Biochemist: An aspartate sits among leucines and isoleucines on a helix of our target, a PadR family transcriptional regulator from a Mycoplasmatota bacterium. The binder facing that helix is an antibody Fv, numbered sequentially along VH and VL.

The target sequence is: MDTQFKKGVVEVCVLNELKKEDTYGYKLVKSLSLVLEIGESTIYTMLRKLTNDGNLEVYEREGTDGPRRKYYSLTGIGNKRLLILIDEWELFSTKVNNLIGGLENE

The starting Fv is: VH: EVKLVESGGGLVQPGGSLSLSCAASGFPFPEYAMTWVRQPPGKALEWLALIRPEADGDTTEYSASVKGRFTISRDNSQSILYLQMNALRAEDSATYYCTRLGRGLFALRYWGQGTTLTVSS VL: DIQMTQSPASLSVSVGETVTITCRATKNIGFYLAWYQQKQGRSPQLLVYADDILADGVPSRFSGSGSGTQFSLRINSLQSEDFGNYYCQHASSSPSTFGGGTKLEIK

The two are predicted to dock like this:
């Protein structure tokens, strides 16, 4: 899949994973990079942007198997952003699928 | 394009029963929660029931006004939403709307044209 | 269950005026508030969701605001097509509920 195409949805994916649970940057970046097949730097850049915009908070916590780590947490502003992005993705993807799907049904 | 078409309304005597249906198209129906909303003539909108997506087990919720009398259900293979209405009363007279919820927010973006039920002796 | 109290019940105003409709919830609903417009004989149409996000195609003269338990829909510079009924709805939990509605009439 085109890398530019994937970048358009990285934000919603990052926010959605953090809605499930707080986690530290390395863990999140590795899991999303694998699933989305996108460069890790793109995900780290998104984490910085979302934190600077107030969508995420960072706090320190002792990891399960290691030293203290910086964890990301979804803020109330970030949760609202996520829910809006899910609806916008559904609206946009429905429009695209209807447009493309008409070719399959002809 | 998302399309919702209600049908099955009509005239029913008090105590009677009626089943409404809503044909859905233009979206992957099993993935979405669906809702019935009614509006008595000249009155406000009233939320009645929802049914959750197939992945959530088609679980249901009801307003207190219809719980025990109305049953929401869905046929995911045919993309049809149903409302079985039993023990009908005069206050159930309304236009009934089929709506679809968004996955992230429970806003009702898509509405059918409505089907009208009249409960009268 | 969460109840929504909407006010005023009706307004009589002229084209070009600005109006505000309010909605109060009996419990904190965060930003899970939607506004709908319904014209005579038509189905409702979503105007605003998530408190302050305009639905696609809604003119910028509409705006939502508020949080928690108190919410407002503002319509600047009313147009003739804006007359009709307006409803708020909480979308925070099940069962959902609507406000009692506001009828916006031409003066």
């Amino acid at each position: 899949m085109d890398t530019q195409f994937k970048k358009g949805v990285v934000e919603v994916c990052v926010l959605n994973e953090l809605k499930k649970e707080d986690t530290y940057g390395y863990k999140l970046v590795k899991s999303l990079s694998l699933v989305l097949e996108i460069g890790e730097s793109t995900i780290y850049t998104m984490l910085r942007k979302l934190t600077n915009d107030g969508n995420l908070e960072v706090y320190e916590r002792e990891g399960t198997d290691g030293p203290r780590r910086k964890y990301y947490s979804l803020t109330g502003i970030g949760n609202k952003r996520l829910l809006i992005l899910i609806d916008e993705w559904e609206l946009f993807s429905t429009k695209v699928n209807n447009l493309i799907g008409g070719l399959e049904n002809e | 394009e998302v399309k919702l078409v209600e049908s099955g309304g009509g005239l029913v005597q008090p105590g009677g029963s009626l089943s409404l249906s809503c044909a859905a198209s233009g979206f992957p129906f099993p993935e979405y929660a669906m809702t019935w909303v009614r509006q008595p003539p000249g009155k406000a909108l009233e939320w009645l029931a929802l049914i959750r997506p197939e992945a959530d087990g088609d679980t249901t919720e009801y307003s207190a006004s219809v719980k025990g009398r109305f049953t929401i259900s869905r046929d995911n293979s045919q993309s049809i939403l149903y409302l079985q209405m039993n023990a009908l009363r005069a206050e159930d007279s309304a236009t009934y709307y089929c709506t679809r919820l968004g996955r992230g927010l429970f806003a009702l973006r898509y509405w059918g044209q409505g089907t009208t039920l009249t409960v009268s002796s | 269950d969460i109840q929504m109290t909407q006010s005023p019940a009706s307004l009589s105003v002229s084209v070009g005026e600005t109006v505000t409709i309010t909605c109060r919830a009996t419990k904190n609903i965060g930003f899970y508030l939607a506004w709908y417009q319904q014209k005579q004989g038509r189905s409702p149409q979503l105007l605003v969701y998530a408190d302050d996000i305009l639905a696609d195609g809604v003119p910028s003269r509409f705006s939502g605001s508020g949080s928690g338990t108190q919410f407002s829909l503002r319509i600047n510079s009313l147009q003739s097509e804006d007359f009709g009924n307006y409803y708020c709805q909480h979308a925070s939990s099940s069962p959902s509920t609507f406000g009692g509605g506001t009828k916006l009439e031409i003066k």

Structural biologist: None of these antibodies has been made or assayed, so every structure and outcome is a prediction. Each step is compared with the parent sequence, the best design up to that point.

Biochemist: What does VL Phe31Ile, in CDR-L1, do?

Structural biologist: It is predicted to destabilize the complex. The phenylalanine rests against target Lys80 and Leu83, whereas the variant cannot be placed reliably. A flat ring may cover those side chains better than a branched one. Phe31 stays.

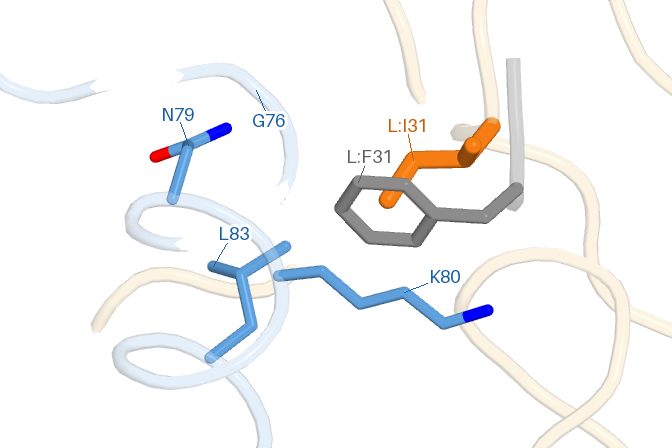
VL Phe31Ile near target Lys80 and Leu83, with the old side chain gray, the new one orange and target residues blue. In every panel, a dashed line is a polar contact in that particular model; the description keeps to bonds found in a majority of the models.

Biochemist: And VH Arg103Tyr, in CDR-H3?

Structural biologist: Predicted stability is about the same, so the parent sequence stands. Arginine meets target Glu90 through packing, a salt bridge and a backbone hydrogen bond. Tyrosine lies against target Ile86 and Glu90, while VH Leu105 loses target Ile84. The new packing may offset the losses.

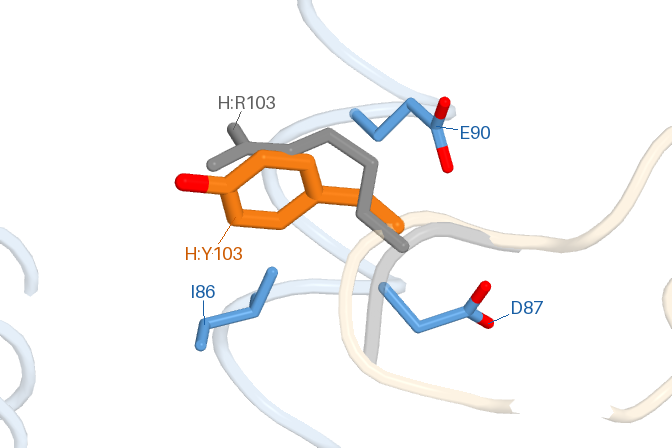
VH Arg103Tyr with target Ile86, Asp87 and Glu90.

Biochemist: What about VH Gly104Arg/Leu105Tyr, further along that loop?

Structural biologist: The pair is predicted to destabilize the complex and is dropped. Gly104 only grazes target Leu83 and Ile86, and Leu105 nestles against target Leu83 and Ile84. The variant has no dependable pose. Larger, more polar side chains may fit this greasy patch poorly, though neither can be blamed alone.

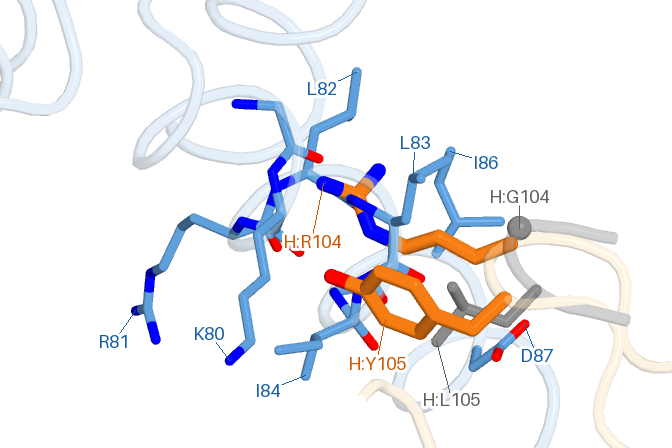
VH Gly104Arg/Leu105Tyr laid onto the parent's pose, near target Leu83, Ile84, Ile86 and Asp87.

Biochemist: How does VH Gly104Ala fare?

Structural biologist: It is predicted to stabilize the complex and enters the parent sequence. Alanine packs against target Leu83 and Ile86, which glycine hardly reaches, and forms a backbone hydrogen bond to Asp87, the aspartate you mention. Backbone hydrogen bonds also appear from VH Arg103 to Asp87 and from VH Gly26 to target Asn98. The methyl group probably fills a small gap and steadies the loop.

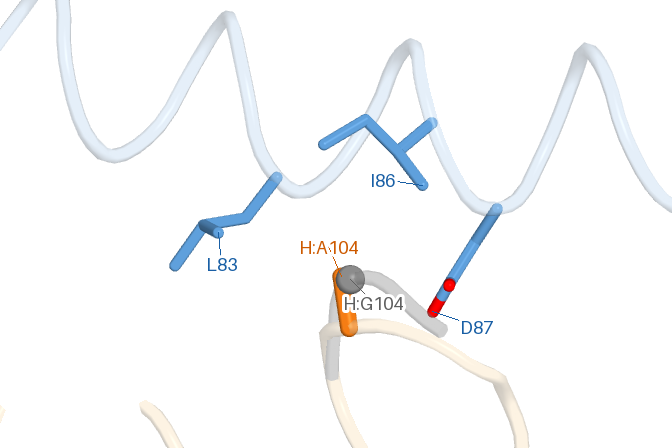
VH Gly104Ala beside target Leu83, Ile86 and Asp87.

Biochemist: Take VL Phe31Leu/Asp52Glu, spanning CDR-L1 and CDR-L2.

Structural biologist: Destabilization is predicted, and neither mutation is kept. In the parent, Phe31 covers target Lys80 and Leu83 while Asp52 forms a salt bridge to that lysine. The variant's placement is uncertain. Since hydrophobicity and charge are preserved, shape or reach may matter at one or both positions.

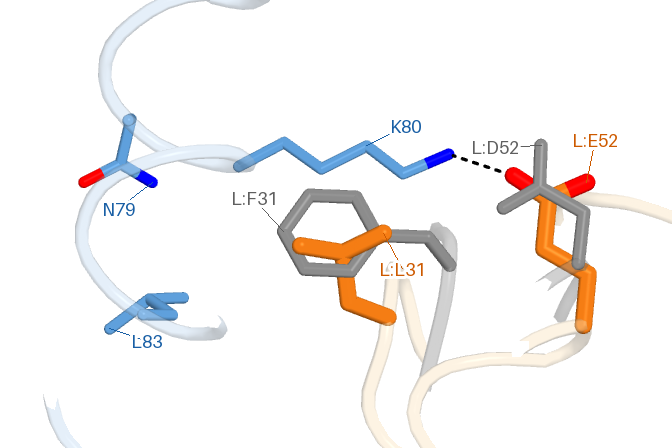
VL Phe31Leu/Asp52Glu with target Asn79, Lys80 and Leu83.

Biochemist: What comes of VL Ser94Thr, in CDR-L3?

Structural biologist: It leaves predicted stability essentially unchanged. Neither residue makes lasting contact with the target, so the extra methyl presumably has nothing to engage. Serine remains.

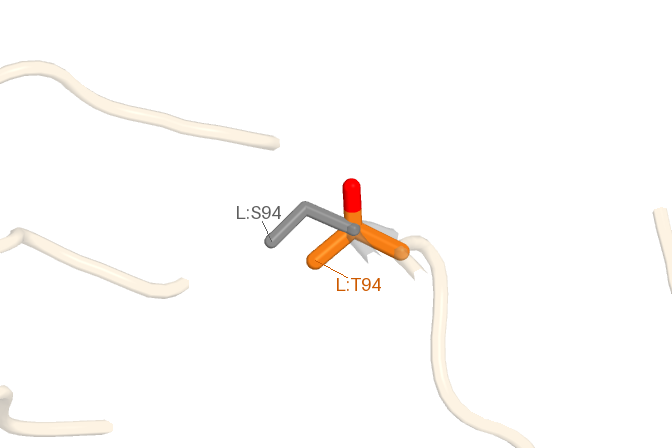
VL Ser94Thr, with no target residue near enough to draw.

Biochemist: And VH Tyr32Leu/VL Asp51Ala, in CDR-H1 and CDR-L2?

Structural biologist: Together they are predicted to stabilize the complex, and both carry forward. Leucine keeps tyrosine's packing against target Glu90 but lacks its hydrogen bond. Alanine gives up a salt bridge to target Lys80, and VH Arg109 stops packing against target Leu91. These losses do not explain the gain, and neither mutation can take sole credit.

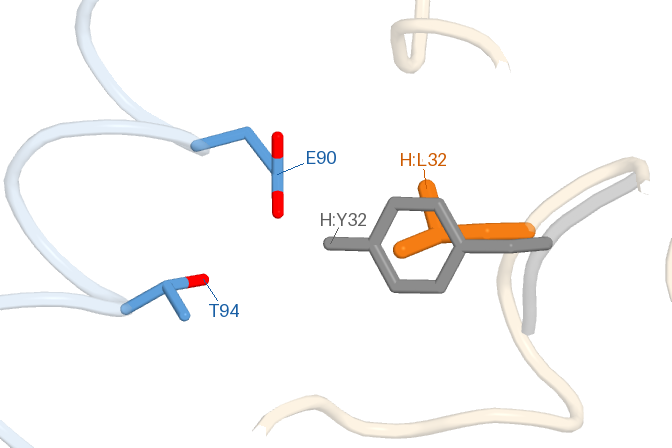
VH Tyr32Leu near target Glu90 and Thr94.

Biochemist: What happens with VL Phe31Leu/Tyr49Pro, which includes a framework position?

Structural biologist: This step is predicted to destabilize the complex greatly, so it is set aside. Leu31 keeps target Lys80 but loses Leu83. Proline removes the tyrosine's packing against target Ile84 and its hydrogen bond to Glu88, and VL Ala50 also loses Ile84. Proline might additionally distort the backbone leading into CDR-L2.

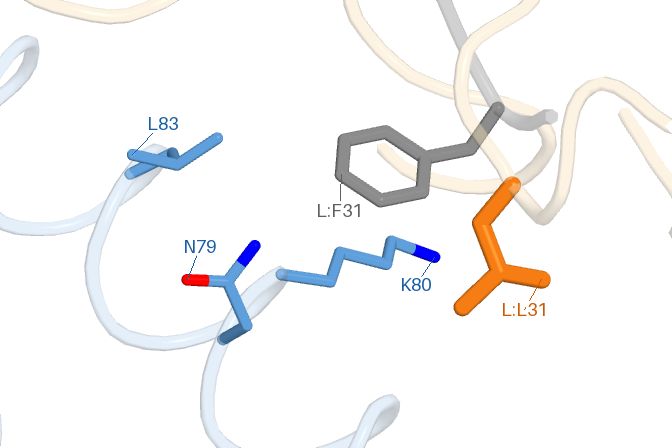
VL Phe31Leu beside target Asn79, Lys80 and Leu83.

Biochemist: How about VL Asp52Ser?

Structural biologist: The prediction is a less stable complex, and Asp52 stays. The salt bridge to target Lys80 dwindles to a glancing contact, and VL Ala50 loses its backbone hydrogen bond to the same lysine. The carboxylate may help hold Lys80 in position, which a short, neutral serine would do poorly.

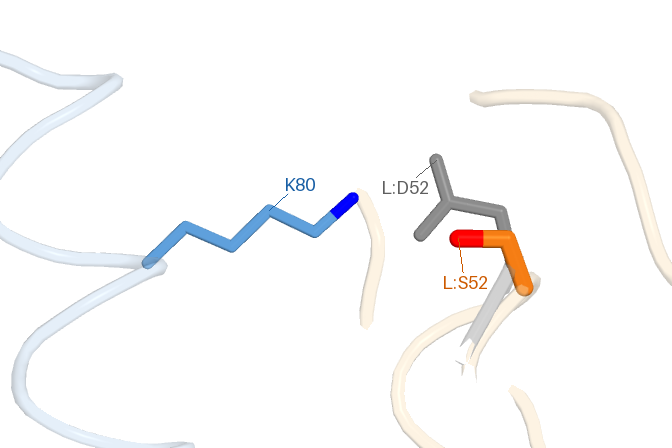
VL Asp52Ser with target Lys80.

Biochemist: And VL Asp52Trp?

Structural biologist: It is predicted to destabilize the complex severely and is discarded. A bulky, uncharged ring replaces the partner of target Lys80, and no trustworthy pose emerges. Crowding may compound the loss of charge.

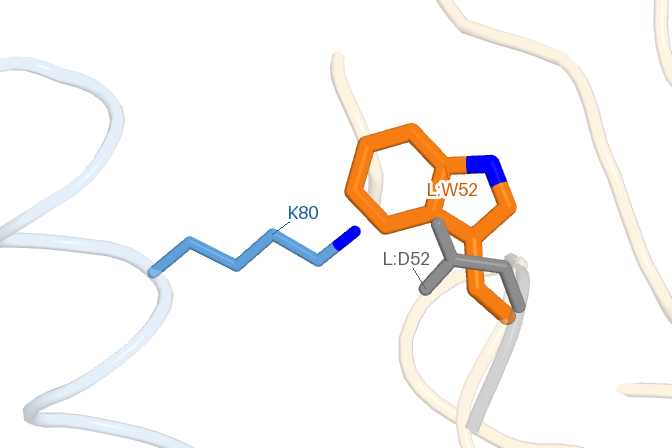
VL Asp52Trp laid onto the parent's pose, beside target Lys80.

Biochemist: Back in CDR-H3, what does VH Gly102Leu/Arg109Leu do?

Structural biologist: Stabilization is predicted, and both join the parent sequence. Gly102 only brushes target Asp87, and Arg109 skims Asp87 and Leu91. Now Leu102 packs against Asp87 and Leu109 against Leu91. The added nonpolar contact seems to outweigh the packing lost between VH Arg103 and target Glu90, VH Leu105 and target Asp87, and VL Ala50 and target Ile84.

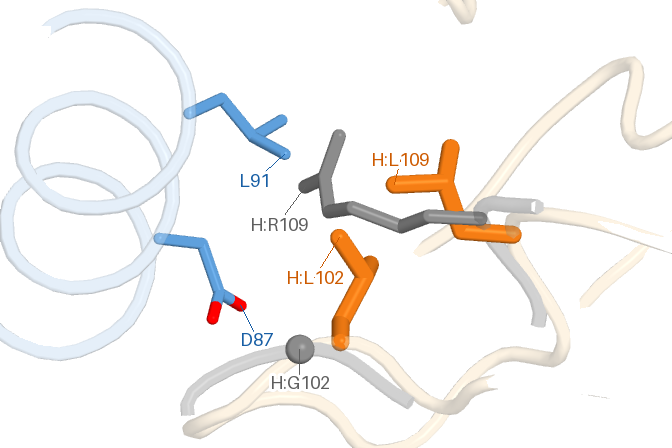
VH Gly102Leu/Arg109Leu with target Asp87 and Leu91.

Biochemist: What of VH Leu102Met/VL Ala50Val?

Structural biologist: A large destabilization is predicted, so the parent sequence holds. Methionine contacts target Asp87 as leucine does. Valine trades alanine's backbone hydrogen bond to target Lys80 for packing against Lys80 and Ile84. VH Leu105 regains packing with Asp87, but VH Leu32 loses target Glu90. The lost contacts may matter, though the mutations' effects cannot be separated.

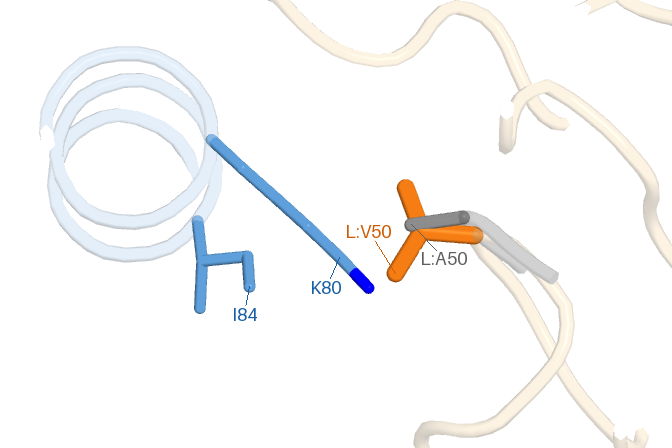
VL Ala50Val near target Lys80 and Ile84.

Biochemist: Consider VH Leu102Phe/VL Tyr32Gly, the latter in CDR-L1.

Structural biologist: They are predicted to destabilize the complex and are not retained. Phenylalanine reaches target Leu91 as well as Asp87, but glycine abandons the tyrosine's contact with target Leu83. VH Arg103 and Leu105 gain packing with target Glu90 and Asp87 respectively, while VH Leu32 loses Glu90. Uncovering Leu83 is one plausible cost.

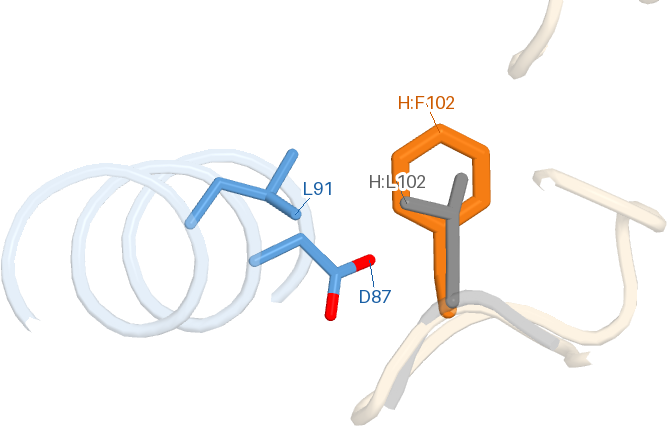
VH Leu102Phe beside target Asp87 and Leu91.

Biochemist: And VH Tyr110Phe/VL Ala50Val?

Structural biologist: The modelled complex is destabilized, leaving the parent sequence unchanged. Phe110, at the end of CDR-H3, settles against target Leu91, which tyrosine scarcely meets. Val50 keeps the backbone hydrogen bond this time and adds packing with target Lys80 and Ile84, while VH Leu105 gains packing with target Asp87. The contacts leave this result unexplained.

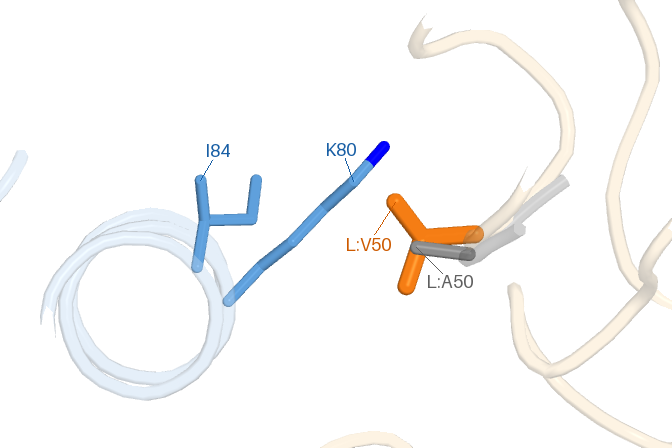
VL Ala50Val with target Lys80 and Ile84.

Biochemist: What does VH Leu105Phe do by itself?

Structural biologist: It is predicted to destabilize the complex, so leucine stays. The backbone hydrogen bond to target Asp87 survives, but packing against target Leu83 and Ile84 disappears. Leucine's shape probably suits that surface better than a rigid ring.

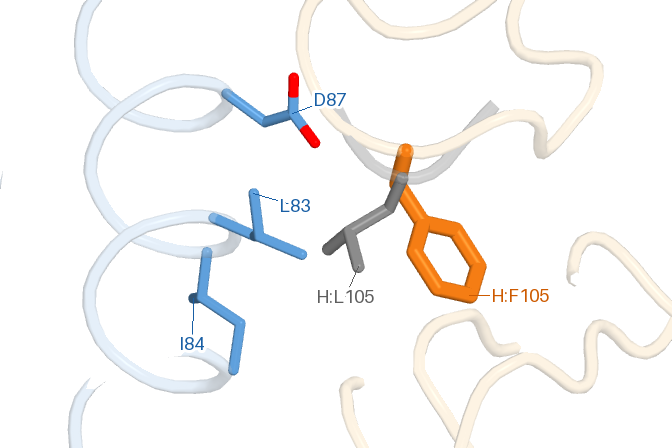
VH Leu105Phe near target Leu83, Ile84 and Asp87.

Biochemist: And in combination, as VH Arg100Val/Leu105Phe?

Structural biologist: Destabilization is again predicted, and neither is adopted. Here Phe105 keeps the backbone bond and does pack against target Lys80, Leu83 and Ile84, so the ring can be accommodated. Valine, however, removes Arg100's salt bridge to target Glu90. VH Arg103 picks up that pairing, but VH Glu31 also comes close to Glu90, and the like charges may repel.

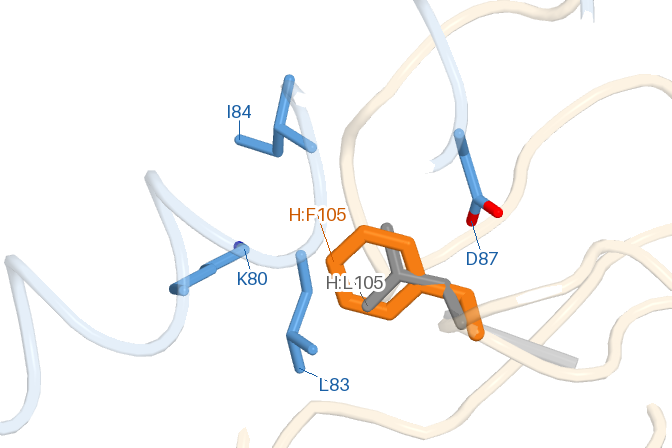
VH Leu105Phe with target Lys80, Leu83, Ile84 and Asp87.

Biochemist: How does VH Leu102His turn out?

Structural biologist: It is predicted to destabilize the complex sharply, and Leu102 remains. Leucine lies against target Asp87, whereas the histidine variant has no convincing placement. A polar ring may be costly to bury here, even beside an acid.

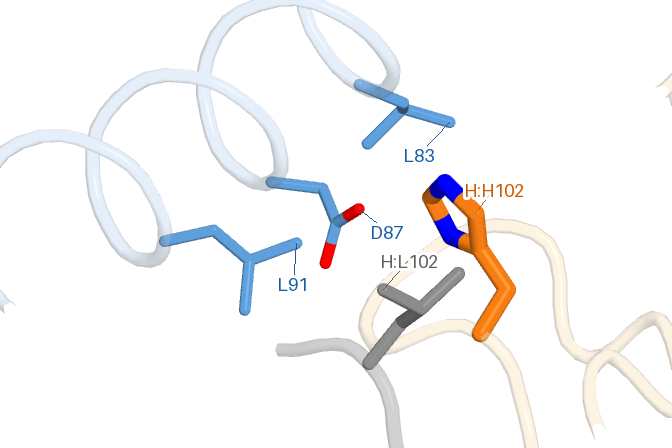
VH Leu102His near target Leu83, Asp87 and Leu91.

Biochemist: What about VH Arg100His/Leu105Val?

Structural biologist: This pair is predicted to destabilize the complex and is left out. Histidine loses the salt bridge to target Glu90. The shorter valine keeps target Leu83 and the backbone bond to Asp87 but misses Ile84. VH Arg103 leaves target Ile86 to pack and pair with Glu90, VH Leu32 loses Glu90, and VH Leu102 gains target Leu91. The rearrangement apparently fails to compensate.

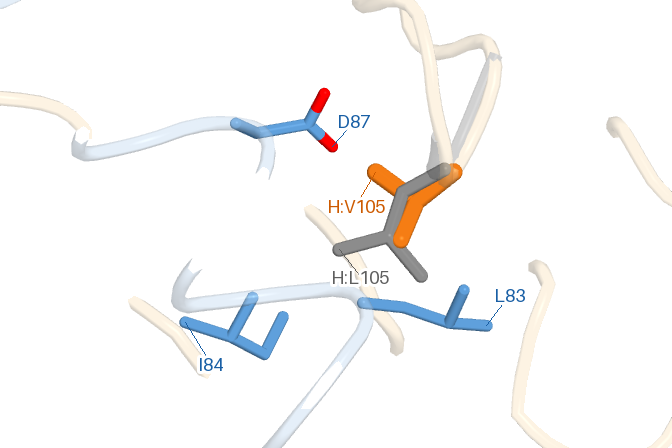
VH Leu105Val beside target Leu83, Ile84 and Asp87.

Biochemist: Which design is best overall?

Structural biologist: The one carrying VH Tyr32Leu/Gly102Leu/Gly104Ala/Arg109Leu and VL Asp51Ala. Its complex is predicted to be far more stable than the starting one, with moderate confidence in the modelled interface.

Its sequence is: VH: EVKLVESGGGLVQPGGSLSLSCAASGFPFPELAMTWVRQPPGKALEWLALIRPEADGDTTEYSASVKGRFTISRDNSQSILYLQMNALRAEDSATYYCTRLLRALFALLYWGQGTTLTVSS VL: DIQMTQSPASLSVSVGETVTITCRATKNIGFYLAWYQQKQGRSPQLLVYAADILADGVPSRFSGSGSGTQFSLRINSLQSEDFGNYYCQHASSSPSTFGGGTKLEIK

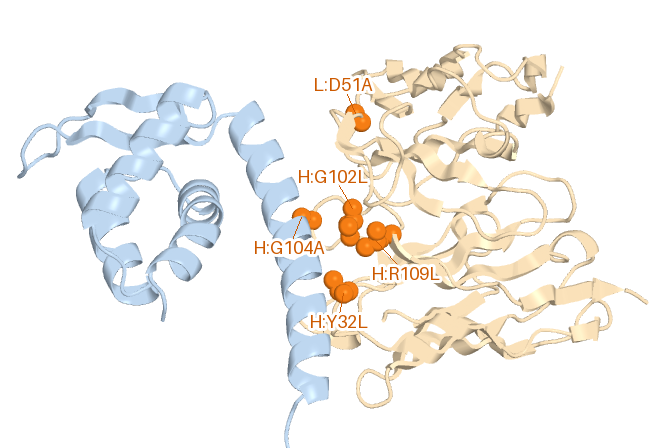
The whole final complex, with the target pale blue, the binder pale orange and side chains that differ from the start as orange spheres.

Biochemist: So what does this target want from a binder?

Structural biologist: The predictions favor a CDR-H3 that lays aliphatic side chains along the helix while making backbone hydrogen bonds to target Asp87. That means a small alanine at VH 104 against target Leu83 and Ile86, and leucine at VH 105 against Leu83 and Ile84. Leucines at VH 102, 109 and 32 cover target Asp87, Leu91 and Glu90 respectively, though their gains come only from paired mutations.

Around that core, the favored design pairs VL Asp52 with target Lys80, VH Arg100 with target Glu90, and VL Asp56 with target Lys95. It also keeps the aromatic VL Phe31 and Tyr32 over target Leu83, and VL Ala50 hydrogen-bonded to Lys80.

The predictions argue against serine or tryptophan at VL 52, isoleucine at VL 31, histidine at VH 102 and phenylalanine at VH 105. On the less direct evidence of paired mutations, they also disfavor arginine at VH 104, replacing VH Arg100, glycine at VL 32, proline at VL 49 and valine at VL 50.